# Fitting a helical minibinder to a DUF1285 domain

An arginine on a loop just ahead of a helix gives this binding site its most distinctive feature, a positive charge at the edge of a largely nonpolar patch. The target is a DUF1285 domain-containing protein from Pseudomonadota, and the binder is a 68-residue minibinder that meets it with two helices. All structures and binding outcomes here are computed, and none has been measured.

Target sequence: MAIAADGTWYHEGVPIKRTELWQLFAGILRREGDSEFYLVTPVEKCRVKVVLHPLIIIDFSSSVGTDGPQLSASLNAGGCFPVSADYPLKPESRAGGAAYIELPHGLTALCSRSAWYRLVDMADEAHSIVSHGSRFFLA

Starting binder sequence: MHKSKEERKKEIDKEIDRLIKMLIRAKREAEKTGDEESIDEFVRKVFRRAFRKLFRLIHKLFKLEQSQ

Folding the sequences together gives this model.
Amino acid sequence: MAIAADGTWYHEGVPIKRTELWQLFAGILRREGDSEFYLVTPVEKCRVKVVLHPLIIIDFSSSVGTDGPQLSASLNAGGCFPVSADYPLKPESRAGGAAYIELPHGLTALCSRSAWYRLVDMADEAHSIVSHGSRFFLA
Amino acid sequence: MHKSKEERKKEIDKEIDRLIKMLIRAKREAEKTGDEESIDEFVRKVFRRAFRKLFRLIHKLFKLEQSQ
Repeated sequence: MAIAADGTWYHEGVPIKRTELWQLFAGILRREGDSEFYLVTPVEKCRVKVVLHPLIIIDFSSSVGTDGPQLSASLNAGGCFPVSADYPLKPESRAGGAAYIELPHGLTALCSRSAWYRLVDMADEAHSIVSHGSRFFLA
Repeated sequence: MHKSKEERKKEIDKEIDRLIKMLIRAKREAEKTGDEESIDEFVRKVFRRAFRKLFRLIHKLFKLEQSQ
């Protein structure tokens, strides 16, 4: 099992095109203490080779709360996460200046091209994002 | 005898869909226990058998799509 840099899942070289299937796999994906990724099932752990990041941020939504701007990242695997100190944005040097978010279970999600451009449009002149009371640098 | 490539693909797709639904249900049942050690043996059998068959069918569908 492998996840390519663009987020596509493969089993022994065959792409898994069924969205509901690879999303189910993403829900049981874990980074373990050896820094390797596994599908953790009730019967076994299946190693997953991850080329860059296991997940993709497909969009951001923003609002204004009591502590100022609140940014939320939407994932290709489903679900949303607040861009915050618990789920920080960080620059990805291997992706030519893109950003990724840290997630539960040792997972990460890389901005899609469109999500990255939306994020850059929201950034200040210091190339940073303020969200949920914290500041995150994109570079 | 004269099953078209498209009819064979539809049959494989239906079985894949059935297995995905079984896995989604089994995942929900496993989550209810909250502890992997307490998960019902029936749920474990679903994961074991459904995964093996599902990957076999995905590879079969892929090979069929590459044939003329």

At the outset, Asp13, Ile16 and Asp17 of the binder's first helix gather around that arginine, the target's Arg18. The second helix runs from the target's Pro42, past Phe25, to the loop bearing His11 and Val14. Each candidate carries one mutation in the binder and is compared with the baseline, the best design up to that point.

## K27Q

Once K27Q is made, the binder is predicted to grip the target more loosely than the baseline does. Lys27, in the first helix, lies against the target's Gly27 and Ile28, whereas glutamine touches the target's Leu24 instead. The shorter side chain may cover the end of the target helix less well.

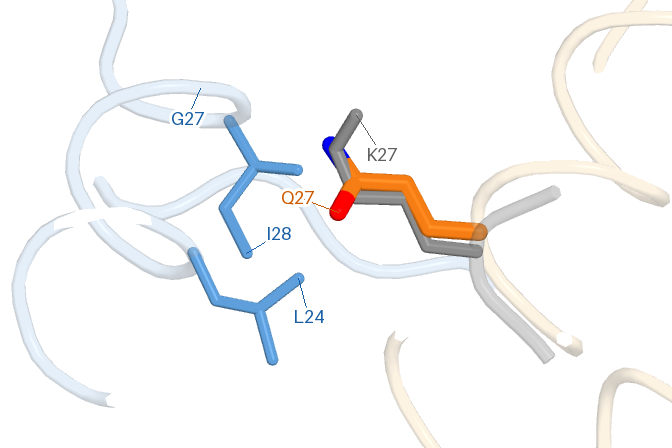
K27Q beside target Leu24, Gly27 and Ile28, with the old side chain in gray, the new in orange and target residues in blue. Throughout, dashed lines are the polar contacts of just the one model drawn; the discussion ignores those that don't recur across predictions.

## F51W

The binder with F51W should, by prediction, bind less avidly than the baseline. Phe51, in the second helix, rests against the target's Phe25 and Thr41. Tryptophan keeps Thr41 but trades Phe25 for Leu24 and Ile28, and the binder shifts. The larger ring seems to fit only by displacing the binder, and a new salt bridge from binder Glu41 to target Arg30 does not compensate.

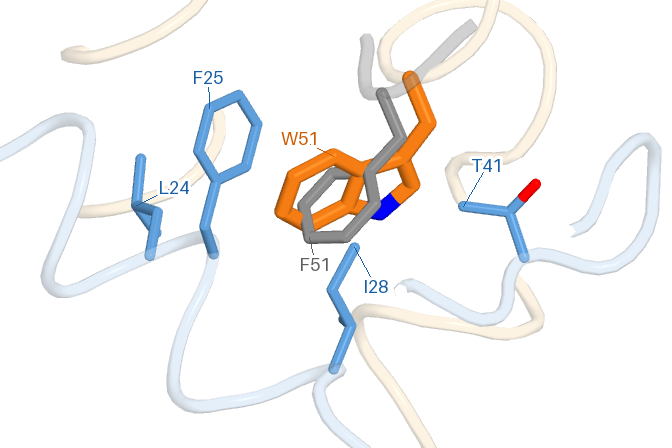
F51W with target Leu24, Phe25, Ile28 and Thr41, the old binder overlaid on the new pose.

## R44L

The R44L variant probably binds far worse. Arg44, in the second helix, donates a hydrogen bond to the backbone of the target's Pro42 and leans against Val43. Leucine cannot make that bond, which may be why the candidate has no reliably modelled position on the target.

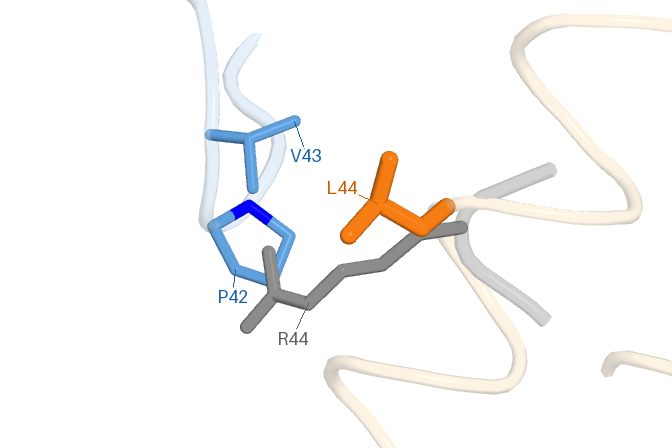
R44L near target Pro42 and Val43.

## F47Y

Relative to the baseline, F47Y is predicted to be highly detrimental to binding. Phe47, in the second helix, touches the target's Pro42, but tyrosine finds no stable partner. The binder moves, and its Lys27 leaves the target's Gly27 and Ile28. The added hydroxyl may be hard to accommodate in nonpolar surroundings.

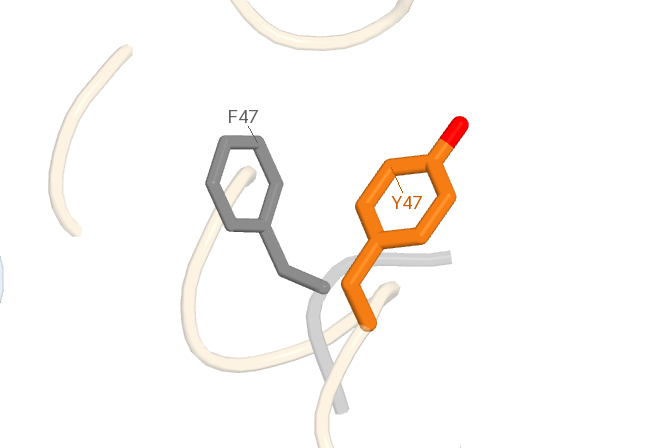
F47Y with the old binder overlaid on the new pose and no target residue near enough to show.

## I58M

The computed binding outlook for I58M is positive. Ile58, late in the second helix, only grazes the target's Val14, Pro15 and Leu21. Methionine settles among the target's His11, Ile16, Leu21 and Phe25, suggesting that its longer, flexible chain fills space that branched isoleucine cannot reach.

The binder also shifts. Its Asp40 gains a salt bridge with target Arg30 and its Ile20 reaches target Leu24, while its Lys27 and Ile39 lose their contacts. I58M becomes the baseline, and the following candidates carry it.

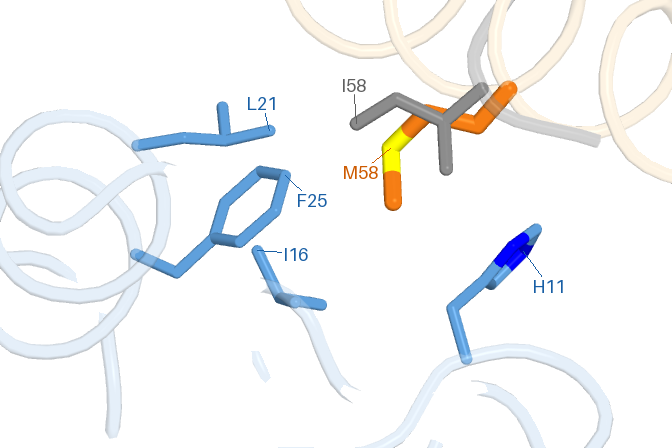
I58M with target His11, Ile16, Leu21 and Phe25, the old binder overlaid on the new pose.

## R52S

With R52S in place, the binder is expected to hold the target much more loosely. In the baseline, Arg52 of the second helix forms a salt bridge with the target's Glu44. Serine, short and uncharged, hardly reaches it. The bridge from binder Asp40 to target Arg30 also disappears, but losing the direct charge pair is the simplest explanation.

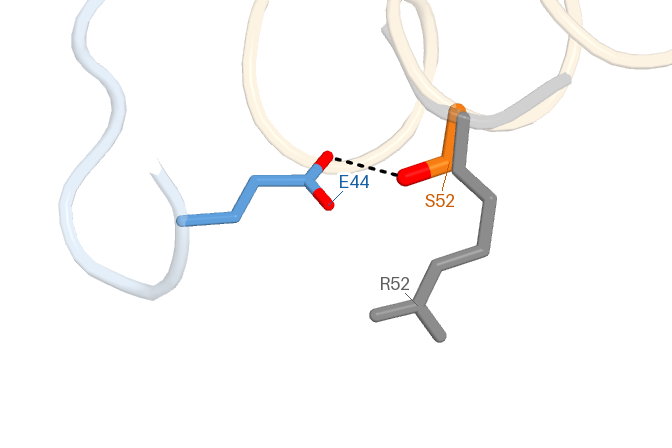
R52S opposite target Glu44.

## I16D

The binder with I16D is predicted to bind far less avidly than the baseline. Binder Ile16 lies against the target's Arg18, and with aspartate no dependable complex emerges. An acid beside arginine looks attractive, but isoleucine probably serves the arginine's hydrocarbon stem, while the binder's Asp13 and Asp17 already answer its charge.

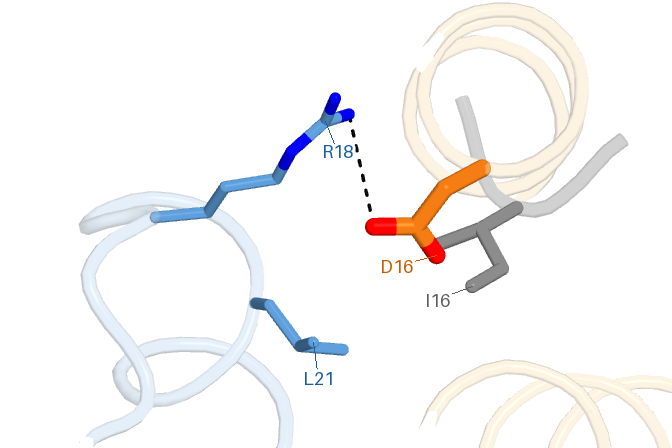
I16D near target Arg18 and Leu21.

## I16W

The I16W variant probably binds much worse. Isoleucine's contact with target Arg18 gives way to an uncertain placement of the whole binder. Tryptophan is hydrophobic and can stack with arginine, so its bulk is the likelier problem: the position appears to need a compact shape as well as a nonpolar surface.

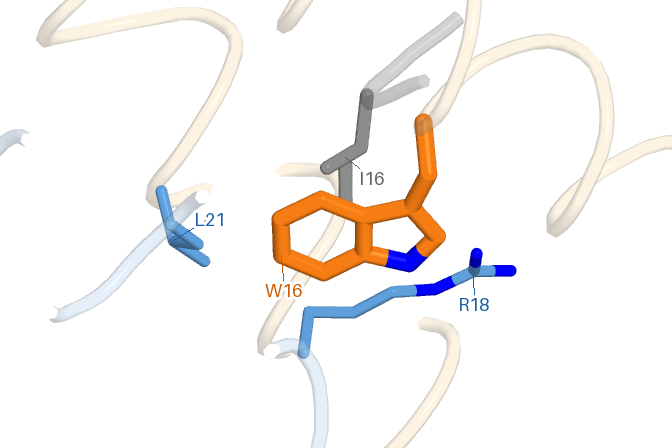
I16W beside target Arg18 and Leu21.

## L23A

L23A is likely to be strongly detrimental to binding. Leu23, in the first helix, touches the target's Leu24, and so does alanine, so the contacts alone do not explain the result. The smaller side chain may bury less surface or give less support between the binder's helices.

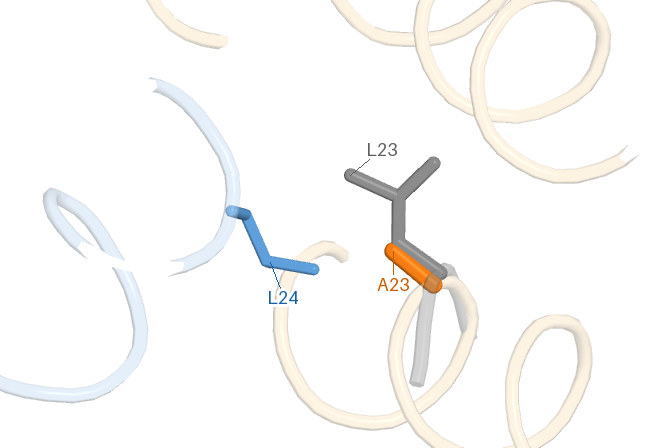
L23A against target Leu24.

## F47Y on the I58M background

The predicted outlook for F47Y in this setting is negative. In the current baseline, binder Phe47 sits against the target's Leu24, Phe25 and Ile28, and tyrosine retains only Ile28. The nearby binder Phe51 gains target Leu24 but loses Leu39, Thr41 and Glu44. A hydroxyl on this nonpolar patch appears to unsettle both rings.

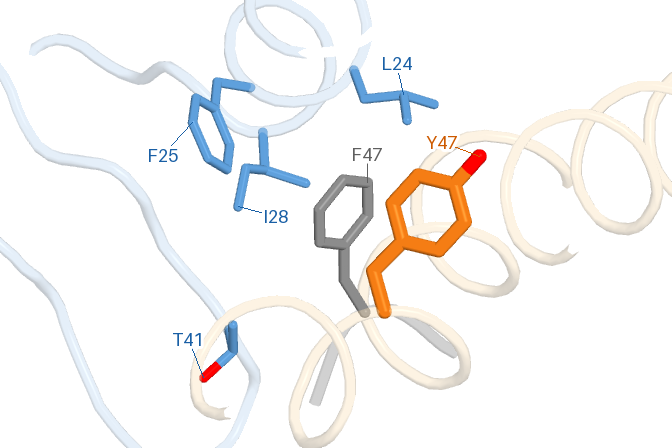
F47Y among target Leu24, Phe25, Ile28 and Thr41.

## F47T

Once F47T is made, the modelled grip is much looser than the baseline's. Threonine gives up phenylalanine's contacts with the target's Leu24, Phe25 and Ile28 and merely brushes Thr41 and Pro42. Binder Arg44 also moves from target Ile28 to Pro42. A small polar residue presumably leaves the patch uncovered.

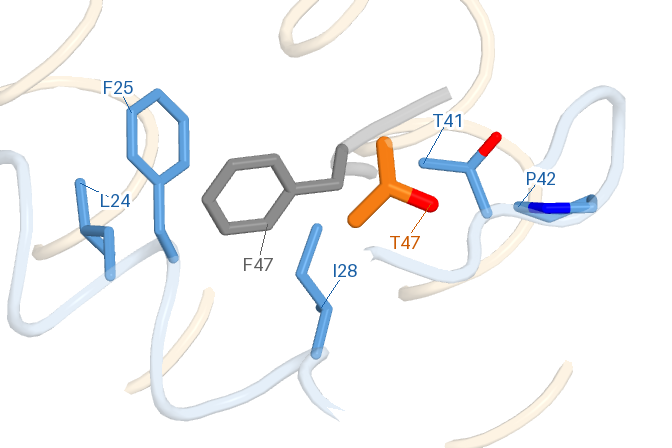
F47T with target Leu24, Phe25, Ile28, Thr41 and Pro42.

## F47W

The binder with F47W should bind far less avidly, according to the prediction. Tryptophan keeps the target's Ile28 but exchanges Leu24 and Phe25 for Thr41 and Pro42, and binder Ile20 loses target Leu24. Taken together, the substitutions suggest a space matched to phenylalanine in both size and polarity.

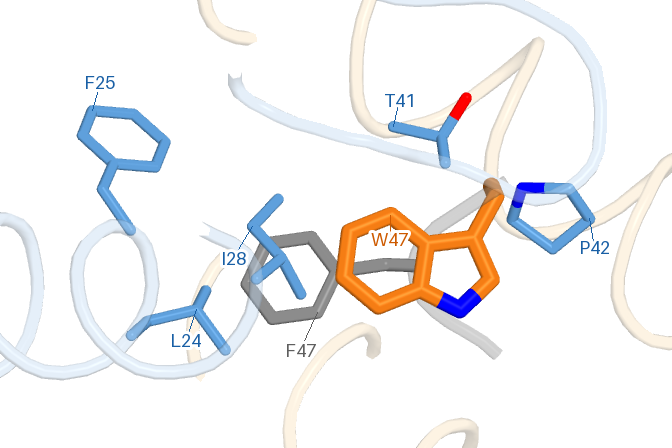
F47W with target Leu24, Phe25, Ile28, Thr41 and Pro42.

## L54S

The L54S variant probably binds far worse. Leu54, in the second helix, meets the target's Leu21, which serine scarcely reaches. The binder shifts, gaining some contacts around the target's Ile28, Thr41 and Val43 but losing the Asp40 bridge to target Arg30. Serine likely leaves a polar gap in the hydrophobic center of the interface.

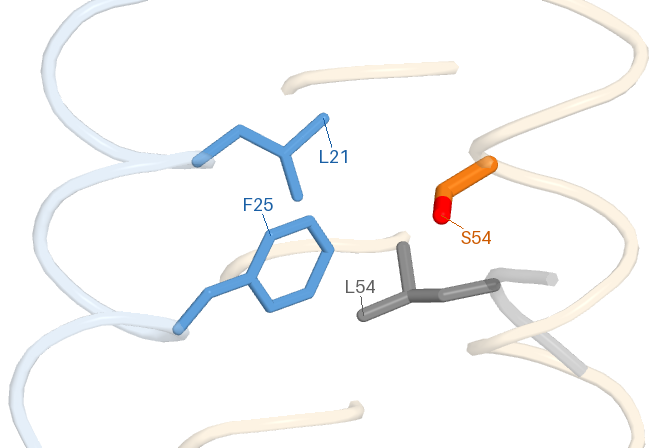
L54S near target Leu21 and Phe25.

## I16K

I16K is expected to be severely detrimental to binding. Lysine replaces the isoleucine against target Arg18, and the binder's location becomes uncertain. Like charges may repel, but since aspartate and tryptophan also fare badly here, the shared cause is more plausibly the loss of a compact aliphatic side chain.

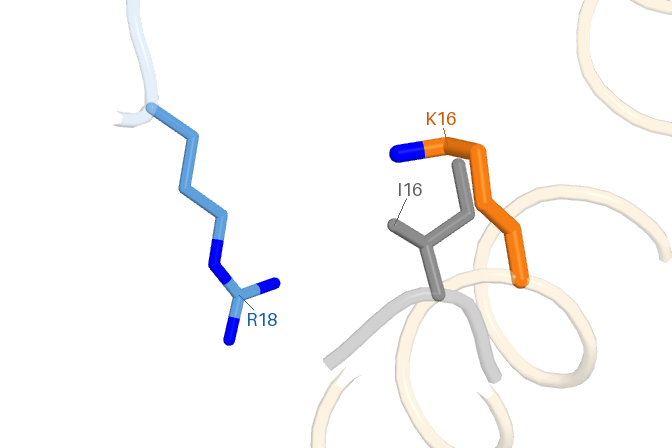
I16K beside target Arg18.

## F62L

The computed outlook for F62L is neutral, and the baseline stays. Phe62, near the end of the second helix, touches the target's Glu12 and Val14, and leucine does the same. An aromatic ring seems unnecessary at this edge of the site.

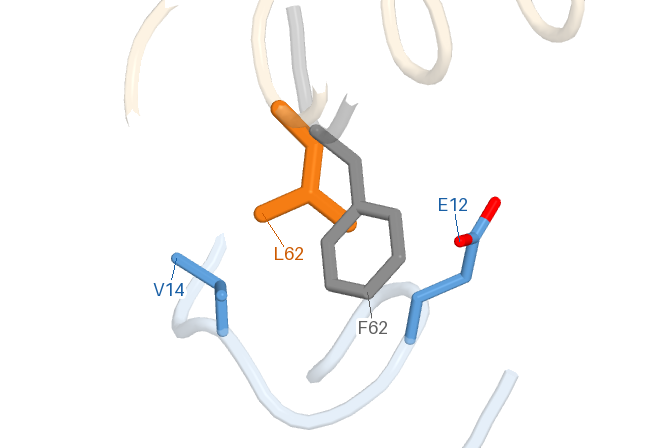
F62L against target Glu12 and Val14.

## R48P

After R48P, the binder is predicted to grip about as tightly as the baseline, which is retained. Arg48, in the second helix, leans on the target's Val43, whereas proline touches Thr41. Proline usually strains a helix, and the contacts do not explain its tolerance here. The bridge from binder Asp40 to target Arg30 is lost as well, suggesting that this pair is dispensable.

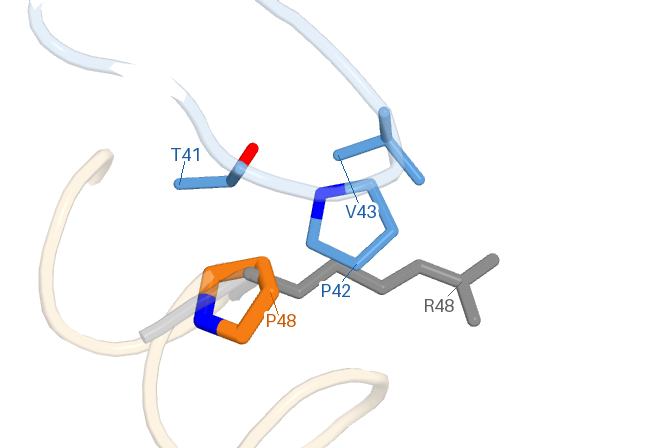
R48P near target Thr41, Pro42 and Val43.

## D17Y

The binder with D17Y is expected to bind much less avidly. Asp17, in the first helix, forms a salt bridge with the target's Arg18, and the tyrosine candidate has no well-defined bound arrangement. Removing the charge and adding a bulky ring could both contribute.

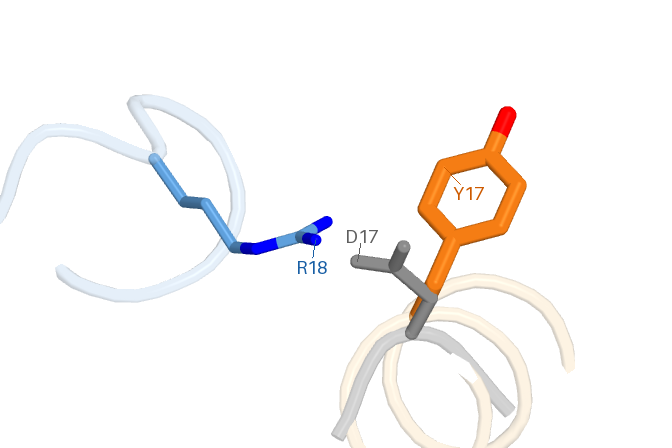
D17Y opposite target Arg18.

## L23R

The L23R variant probably binds far worse. Binder Leu23 contacts the target's Leu24, but with arginine the complex cannot be modelled with confidence. Burying a charge beside leucine would be costly. Together with L23A, this suggests that the position needs a substantial nonpolar side chain.

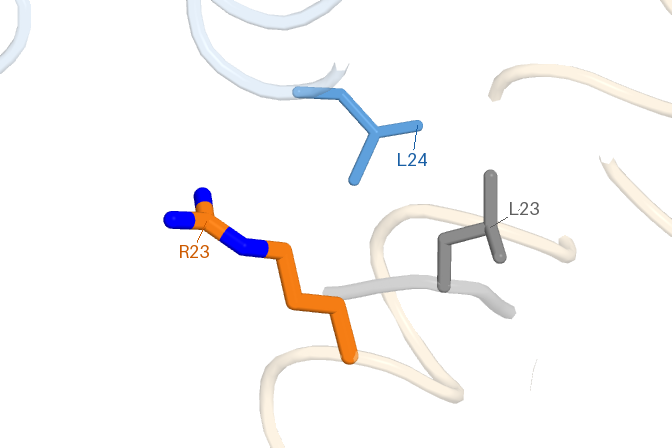
L23R beside target Leu24.

## F62I

Relative to the baseline, F62I is likely beneficial for binding. Isoleucine keeps phenylalanine's contacts with the target's Glu12 and Val14 and adds His11, although binder Met58 loses touch with target Ile16. Because leucine gives no predicted gain here, the advantage may come from isoleucine's branching close to the backbone, which could fit this loop more snugly. F62I becomes the baseline.

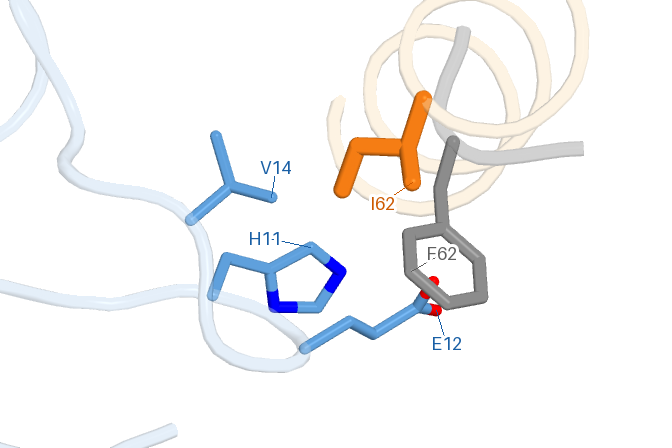
F62I against target His11, Glu12 and Val14.

## The final design

The best design combines I58M and F62I. It is predicted to bind far better than the starting binder, with a confidently modelled interface.

Final binder sequence: MHKSKEERKKEIDKEIDRLIKMLIRAKREAEKTGDEESIDEFVRKVFRRAFRKLFRLMHKLIKLEQSQ

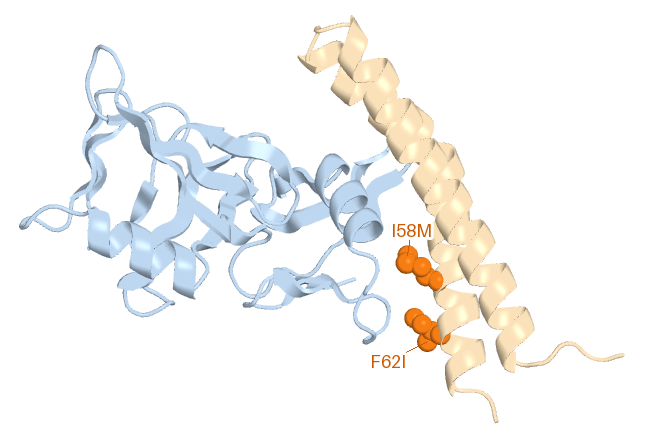
The final complex, with the target in pale blue, the binder in pale orange and the mutated side chains as orange spheres.

## What this target wants from a binder

The predictions favor a closely fitted hydrophobic face over the target's Leu21, Leu24, Phe25 and Ile28. On the binder, that means phenylalanine at 47 and 51 and leucine at 23 and 54. Toward the target's His11 loop, they favor the reach of methionine at binder position 58 and the branched shape of isoleucine at 62. Binder Phe55 also lies in this face, though it is untested.

Around that face, the models prefer complementary charges. The binder's Asp17 and the untested Asp13 pair with target Arg18, with a compact Ile16 alongside, and binder Arg52 pairs with target Glu44. In the starting pose, arginine is also preferred to leucine at binder position 44, and lysine to glutamine at 27. Position 48 appears more permissive.

The predictions argue against tryptophan at binder positions 16, 47 and 51, tyrosine at 17 and 47, charges at 16 and 23, and small replacements at 23, 47, 52 and 54. They favor a side chain shaped to the available space over one that is simply larger.